# Antibody contacts on an Enterococcus glutaredoxin domain

A glutamate in one loop of the target, a glutaredoxin domain-containing protein from Enterococcus, gathers hydrogen bonds from both chains of the starting antibody Fv.

Target sequence: MLTLFQRETCPYCRSVRERMTQLGLDYICINLPKTRTERVVMQKITGNHFIPALIDGKNVIPGKLEFNQHILDYLNLHFDRSENQR

Starting design: VH: EVQLQQSGADLVKPGASVKLSCTASGFTITDHAMHWVKQRPEQGLEWIGRIYAKSGSTKYDPKFQGKATITTDTSSNTAYLQLSSLTSEDTAVYYCASTDSDIGVGMGYWGQGTSVTVSS VL: DIQMTQSPASLSASVGETVTITCRASGNIGSFLAWYQQKQGKSPQLLVYSASFLADGVPSRFSGSGSGTQYSLKINSLQPEDFGSYYCQHGNENQYTFGGGTKLEIK

That glutamate is target E66. The site also includes a basic patch (K34, R36, R39) and a stretch running from T9 through P11 and Y12 to R14. Numbering is sequential along each chain and follows no antibody scheme. All structures and binding effects here are computed, with nothing measured in the laboratory. Each round is built on the best design so far and compared with it.

## Around target P11 and F67

Round 1. Light-chain S31, in CDR-L1, only grazes target P11 and R14. What does S31Y do?

Result: The design is predicted to bind better, and S31Y is carried forward. The tyrosine lies against target R14 and hydrogen bonds to it. Its longer, aromatic side chain probably bridges a gap that serine leaves open.

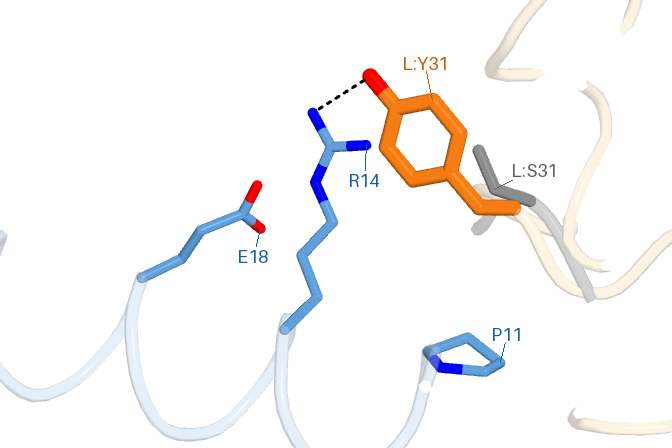
Light-chain S31Y near target P11, R14 and E18, with the old side chain gray, the new one orange and target residues blue. These views use one predicted model apiece and draw its polar contacts as dashes; the text goes by what most predictions agree on, which may be fewer bonds.

Round 2. Heavy-chain S101, in CDR-H3, hydrogen bonds to the backbone of target E66, while light-chain F32 rests on target P11 and Y12. How does heavy-chain S101L/light-chain F32I fare?

Result: It comes out far behind in the prediction and is dropped. The pose shifts, with the leucine against target L65 and the isoleucine still on P11 and Y12. Losing the serine's hydrogen bond or the flat aromatic ring could each be responsible.

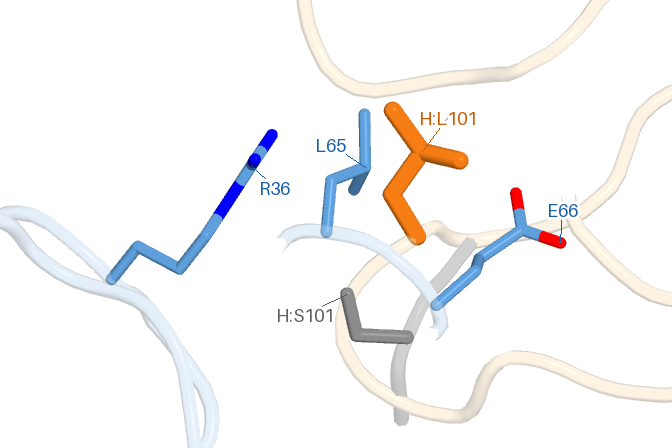
Heavy-chain S101L near target R36, L65 and E66, with the old binder laid onto the new pose.

Round 3. Light-chain E93, in CDR-L3, sits at the fringe of target F67. What follows from E93P?

Result: The design is less likely to bind, by the model, and is set aside. The proline only brushes target E66, and heavy-chain D100 and S101 lose hydrogen bonds involving backbone atoms at that residue. Proline may constrain the loop unfavorably, though the contacts give no clear cause.

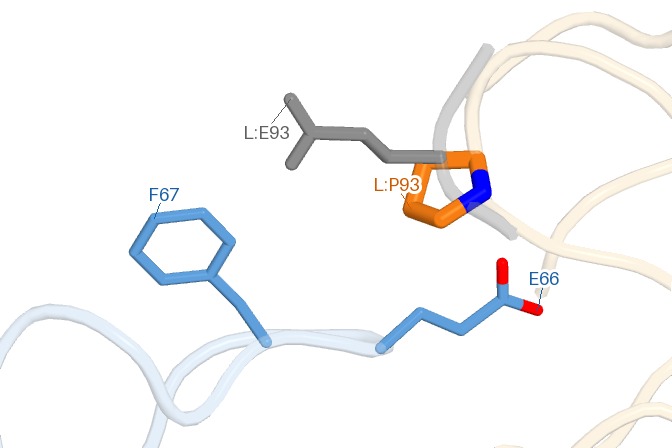
Light-chain E93P near target E66 and F67.

## The basic patch

Round 4. Heavy-chain D100, in CDR-H3, lies against target R36 in a salt bridge, and its backbone hydrogen bonds to target E66. What is the effect of D100L?

Result: This variant is predicted to bind worse and is not kept. Leucine hardly reaches R36, and heavy-chain D102 also loses its salt bridge to that arginine. The patch appears to need an opposite charge, which a hydrocarbon cannot supply.

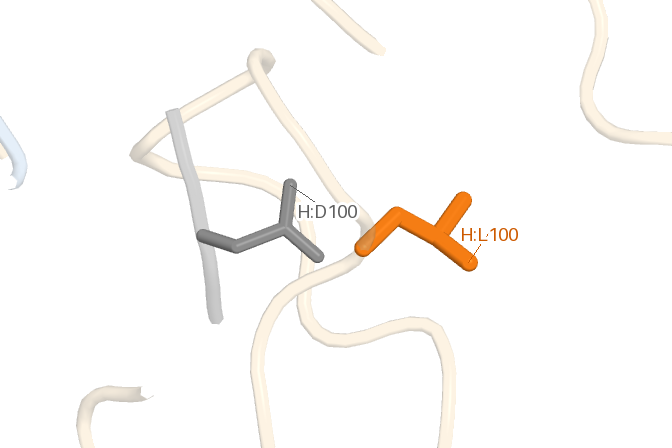
Heavy-chain D100L, with the old binder laid onto the new pose and no target residue close enough to draw.

Round 5. Light-chain D56, in CDR-L2, forms a salt bridge with target K34. How does D56W compare?

Result: It is much less likely to bind, by the model, and is discarded. Tryptophan finds no lasting contact with the target, so the charge pair seems to be given up for nothing in return.

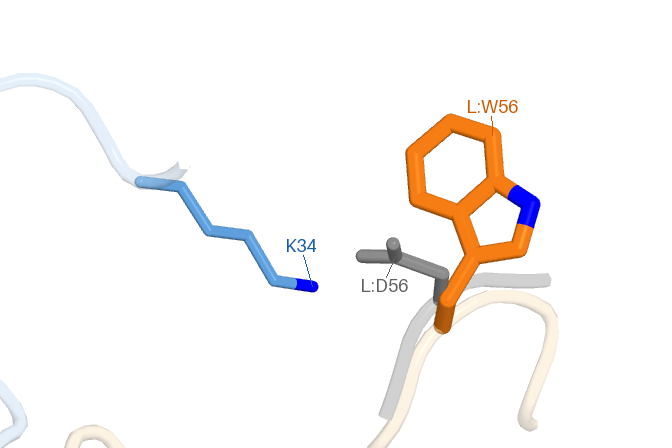
Light-chain D56W near target K34.

## Target E66 and the light-chain side of the site

Round 6. Heavy-chain A33, in CDR-H1, skims target L65 and E66, and heavy-chain G108, in CDR-H3, has no stable target contact. What happens with A33G/G108L?

Result: The pair comes out ahead in the prediction, and both mutations join S31Y. The glycine backbone hydrogen bonds to E66, and heavy-chain Y52 and S101 now press against that glutamate. Removing a methyl group may let E66 settle closer. The leucine still makes no stable target contact but could influence its loop, so neither mutation can take sole credit.

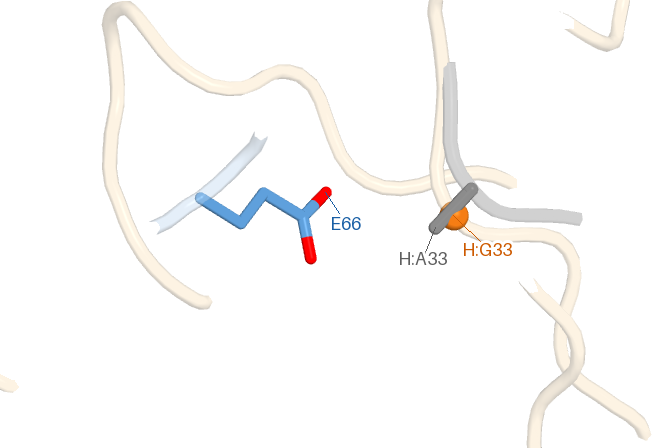
Heavy-chain A33G near target E66.

Round 7. Light-chain Y31 lies along target R14 and hydrogen bonds to it. Where does Y31R leave the design?

Result: It falls behind in the prediction, so the tyrosine stays. Arginine still contacts R14, but the hydrogen bond disappears and like charges sit close together. Repulsion is the likely cost, suggesting that reach alone is not enough here.

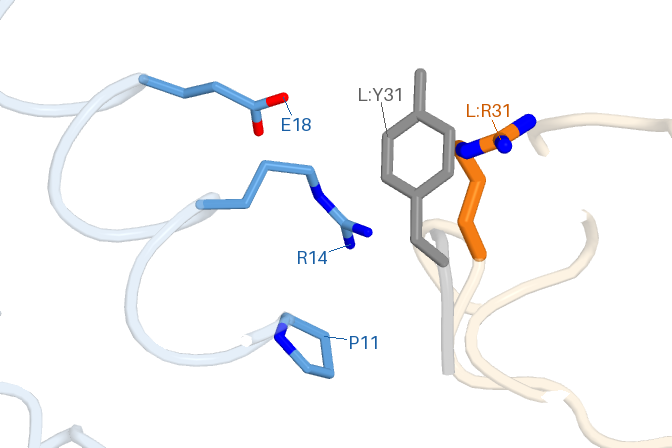
Light-chain Y31R near target P11, R14 and E18.

Round 8. Light-chain F53, in CDR-L2, rests on target T9. What does F53K change?

Result: The design is predicted to bind far worse, and F53 is retained. Lysine holds no consistent contact with the target. A flexible, charged side chain is probably a poor substitute for a ring covering the threonine.

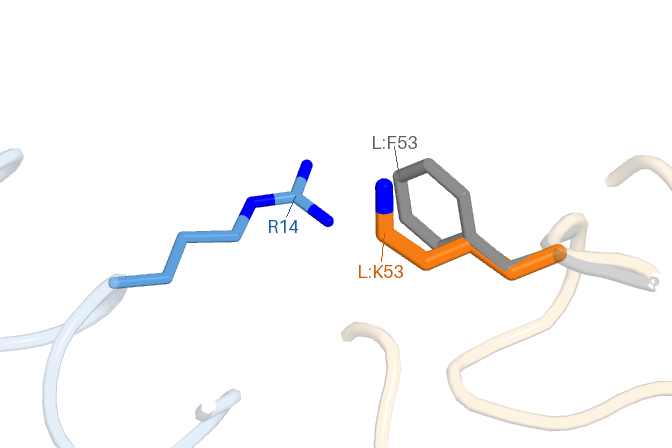
Light-chain F53K near target R14, with the old binder laid onto the new pose.

Round 9. Heavy-chain Y52, in CDR-H2, contacts target L65 and E66 and hydrogen bonds to the latter. Light-chain Y49, in the framework, leans on target T9. How does heavy-chain Y52R/light-chain Y49F fare?

Result: It comes out about level in the prediction, and neither mutation is adopted. Arginine keeps the L65 contact but loses those with E66, while phenylalanine still covers T9. The light-chain hydroxyl may be dispensable, although the two mutations could be offsetting each other.

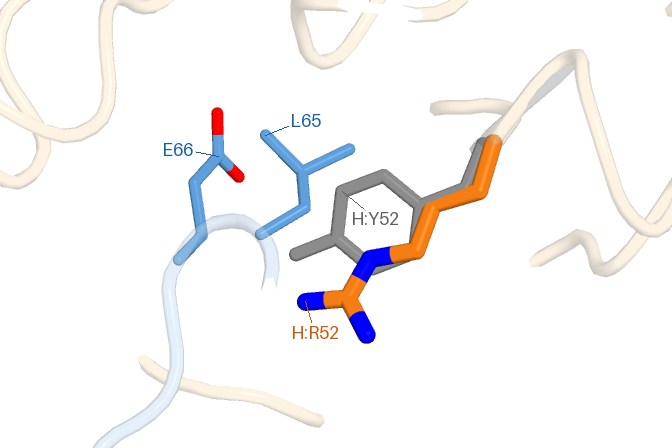
Heavy-chain Y52R near target L65 and E66.

Round 10. Light-chain S50, in CDR-L2, hydrogen bonds to the backbone of target T9 and sits against P11. What comes of S50W?

Result: By the model, this design is far less likely to bind, and it is dropped. No reliable pose emerges, so new contacts cannot be read. Tryptophan is plausibly too large for a spot where serine approaches the target backbone so closely.

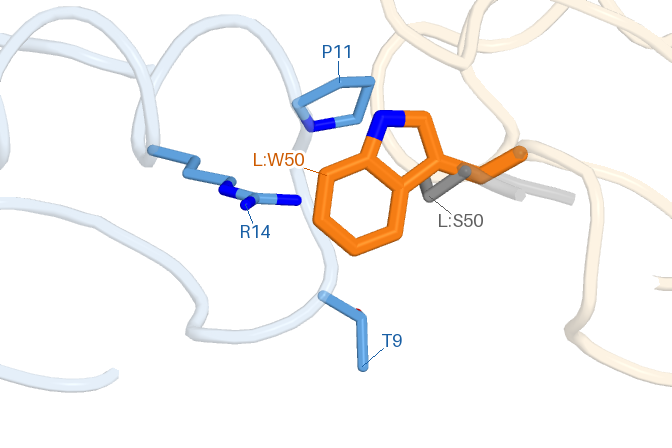
Light-chain S50W near target T9, P11 and R14.

## The heavy-chain loops between target R36 and E66

Round 11. Heavy-chain D31, in CDR-H1, contacts target H49 and hydrogen bonds through its backbone to target R36. Heavy-chain Y52 still meets target L65 and E66. What is the effect of D31N/Y52R?

Result: The combination is predicted to bind worse and is not kept. Asparagine preserves the aspartate's contacts, and the arginine now forms a salt bridge with E66 but leaves L65. Removing negative charge near the basic patch may hurt. Round 9 hints at this, since Y52R appears there without a net loss, but neither round tests a mutation alone.

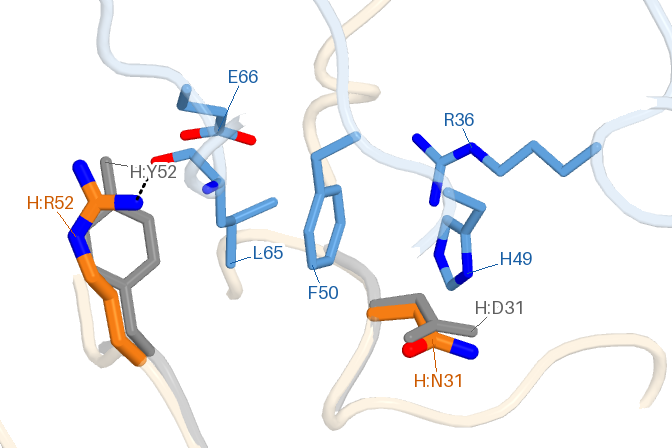
Heavy-chain D31N/Y52R near target R36, H49, F50, L65 and E66.

Round 12. Heavy-chain D102, in CDR-H3, forms salt bridges with target R36 and R39 and touches I51. How does D102Q compare?

Result: The prediction puts it far behind, so the aspartate remains. Glutamine lies against target K34 and hydrogen bonds to its backbone and to R39. These neutral interactions apparently cannot replace a negative charge shared between the arginines.

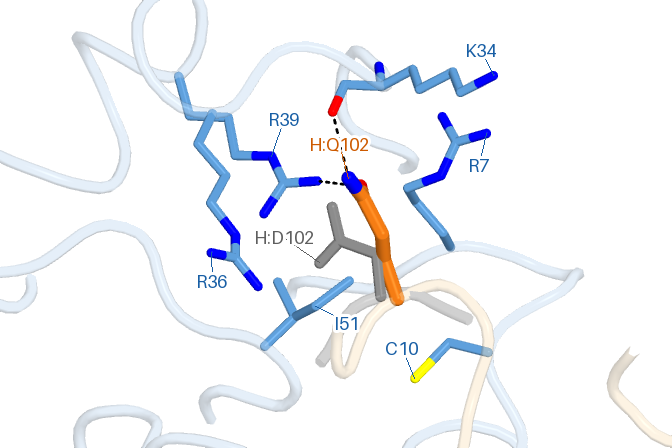
Heavy-chain D102Q near target K34, R36, R39 and I51.

Round 13. Heavy-chain G33 hydrogen bonds to target E66 through its backbone. What does G33H do?

Result: This version is less likely to bind, by the model, and glycine stays. Histidine contacts target L65 and E66 and hydrogen bonds to the glutamate, but heavy-chain Y52 loses its hold on E66. The added ring seems to displace a neighbor's interactions.

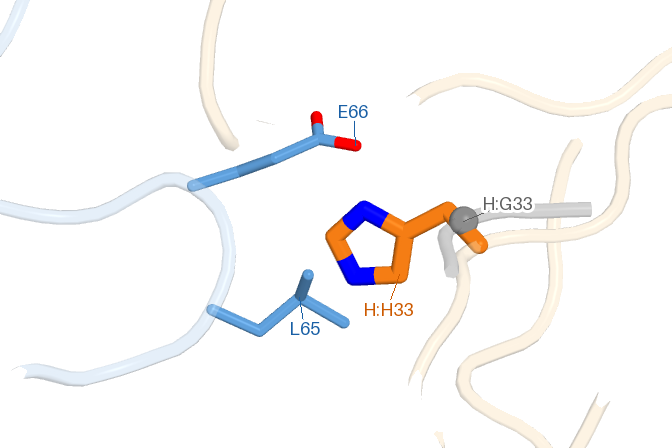
Heavy-chain G33H near target L65 and E66.

Round 14. In CDR-H3, heavy-chain T99 hydrogen bonds to target E66, and heavy-chain G104 lightly touches target P11 and Y12. What follows from T99N/G104V?

Result: The pair is predicted to bind much worse and is discarded. Asparagine only grazes E66, while valine presses on Y12 and E66. Heavy-chain G33 and S101 lose their hydrogen bonds to E66, and heavy-chain D100 trades target R36 for K34. Either mutation could be disturbing the loop.

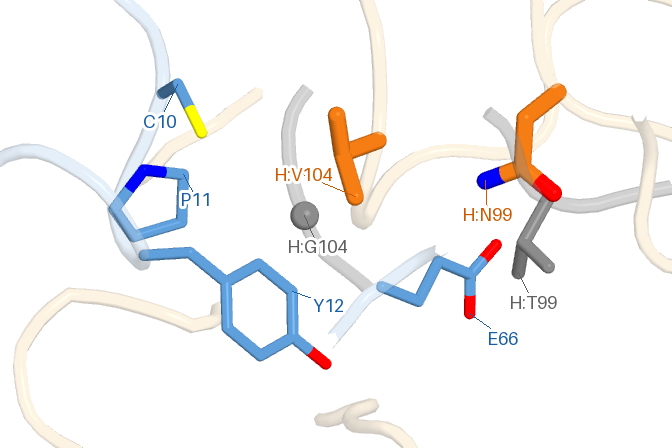
Heavy-chain T99N/G104V near target C10, P11, Y12 and E66.

Round 15. Heavy-chain G104 lies at the edge of target P11 and Y12. What happens with G104T alone?

Result: It comes out far behind in the prediction and is dropped. Like valine, threonine presses on target Y12 and E66, and again the heavy-chain G33 bond to E66 and the D100 salt bridge to R36 vanish. A branched side chain here appears sufficient to upset the interface, through crowding or loss of glycine's backbone freedom.

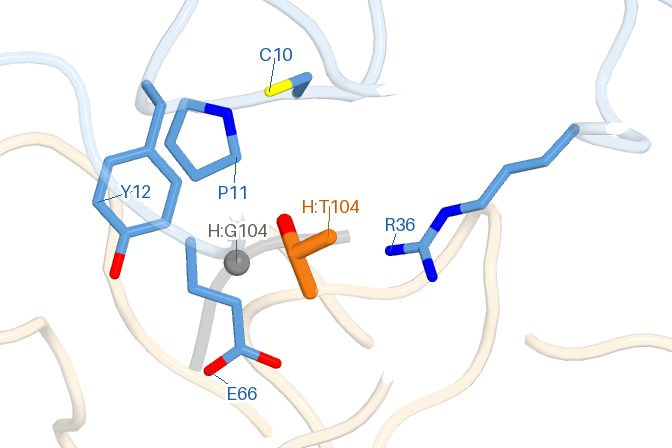
Heavy-chain G104T near target C10, P11, Y12, R36 and E66.

## Beside target T9 and P11

Round 16. Light-chain Y49 leans on target T9 from the framework. How does Y49R fare?

Result: The design is far less likely to bind, by the model, so Y49 stays. Arginine makes only a glancing contact with T9. Since phenylalanine keeps that contact in round 9, the aromatic ring is probably what matters.

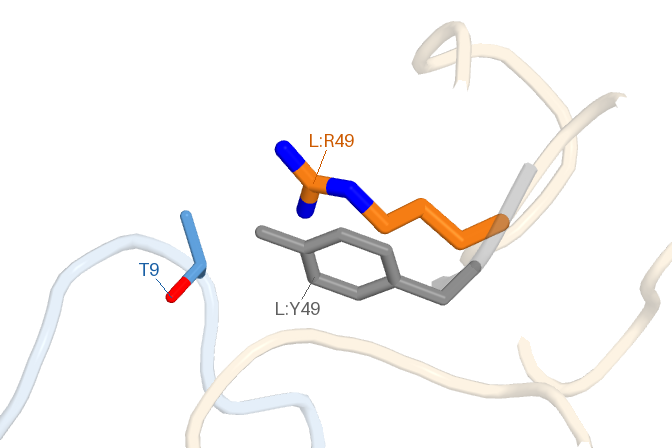
Light-chain Y49R near target T9.

Round 17. Heavy-chain I103, in CDR-H3, just brushes target P11. What does I103F change?

Result: It is predicted to bind worse and is set aside. The ring only skims target P11 and K34, while heavy-chain G33 and S101 lose their hydrogen bonds to target E66. The local contacts do not explain that distant loss.

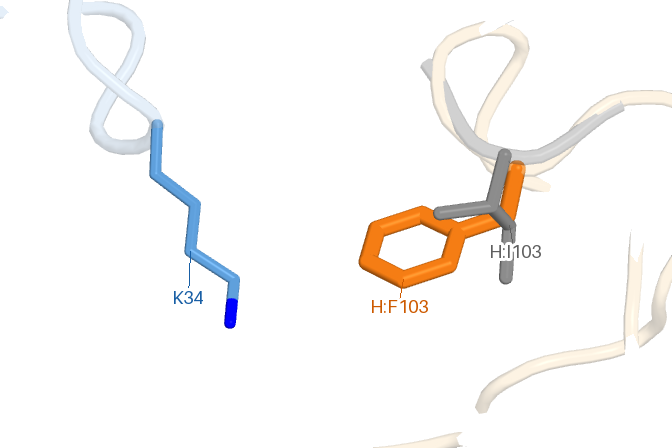
Heavy-chain I103F near target K34.

## The whole interface

The best design overall comes from round 6 and carries light-chain S31Y with heavy-chain A33G/G108L. It is predicted to bind far better than the starting design, and its interface is modelled with confidence.

Final design: VH: EVQLQQSGADLVKPGASVKLSCTASGFTITDHGMHWVKQRPEQGLEWIGRIYAKSGSTKYDPKFQGKATITTDTSSNTAYLQLSSLTSEDTAVYYCASTDSDIGVGMLYWGQGTSVTVSS VL: DIQMTQSPASLSASVGETVTITCRASGNIGYFLAWYQQKQGKSPQLLVYSASFLADGVPSRFSGSGSGTQYSLKINSLQPEDFGSYYCQHGNENQYTFGGGTKLEIK

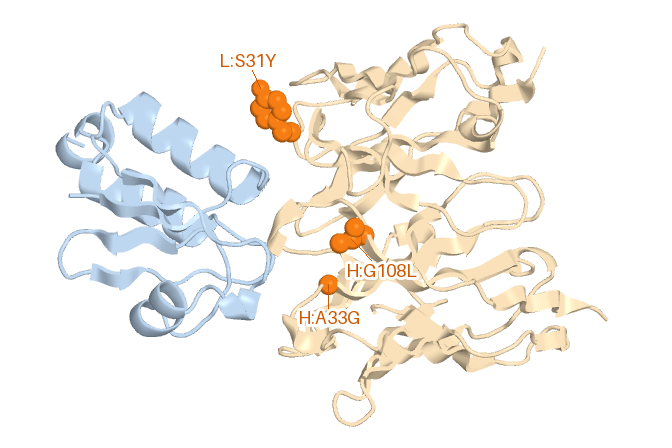
The whole final complex, with the target pale blue, the binder pale orange and side chains that differ from the start as orange spheres.

At the target's basic patch, the predictions favor acidic partners: heavy-chain D100 for R36, heavy-chain D102 for R36 and R39, and light-chain D56 for K34. Target R14 suits a neutral aromatic that can hydrogen bond, light-chain Y31.

Around target E66, the favored arrangement is a close network of hydrogen bonds from heavy-chain G33, Y52, T99 and S101, with glycine leaving room at heavy-chain positions 33 and 104. Over target T9, P11 and Y12, it is the rings of light-chain F32, Y49 and F53, with a small serine at light-chain 50. The evidence for heavy-chain Y52, T99, S101 and L108 and light-chain F32 is less direct, because each changes only alongside another mutation.

The predictions argue against neutralizing those aspartates, putting positive charge beside target R14 or in place of the rings on T9, introducing proline at light-chain 93, and adding bulk at light-chain 50 or heavy-chain 33, 103 or 104.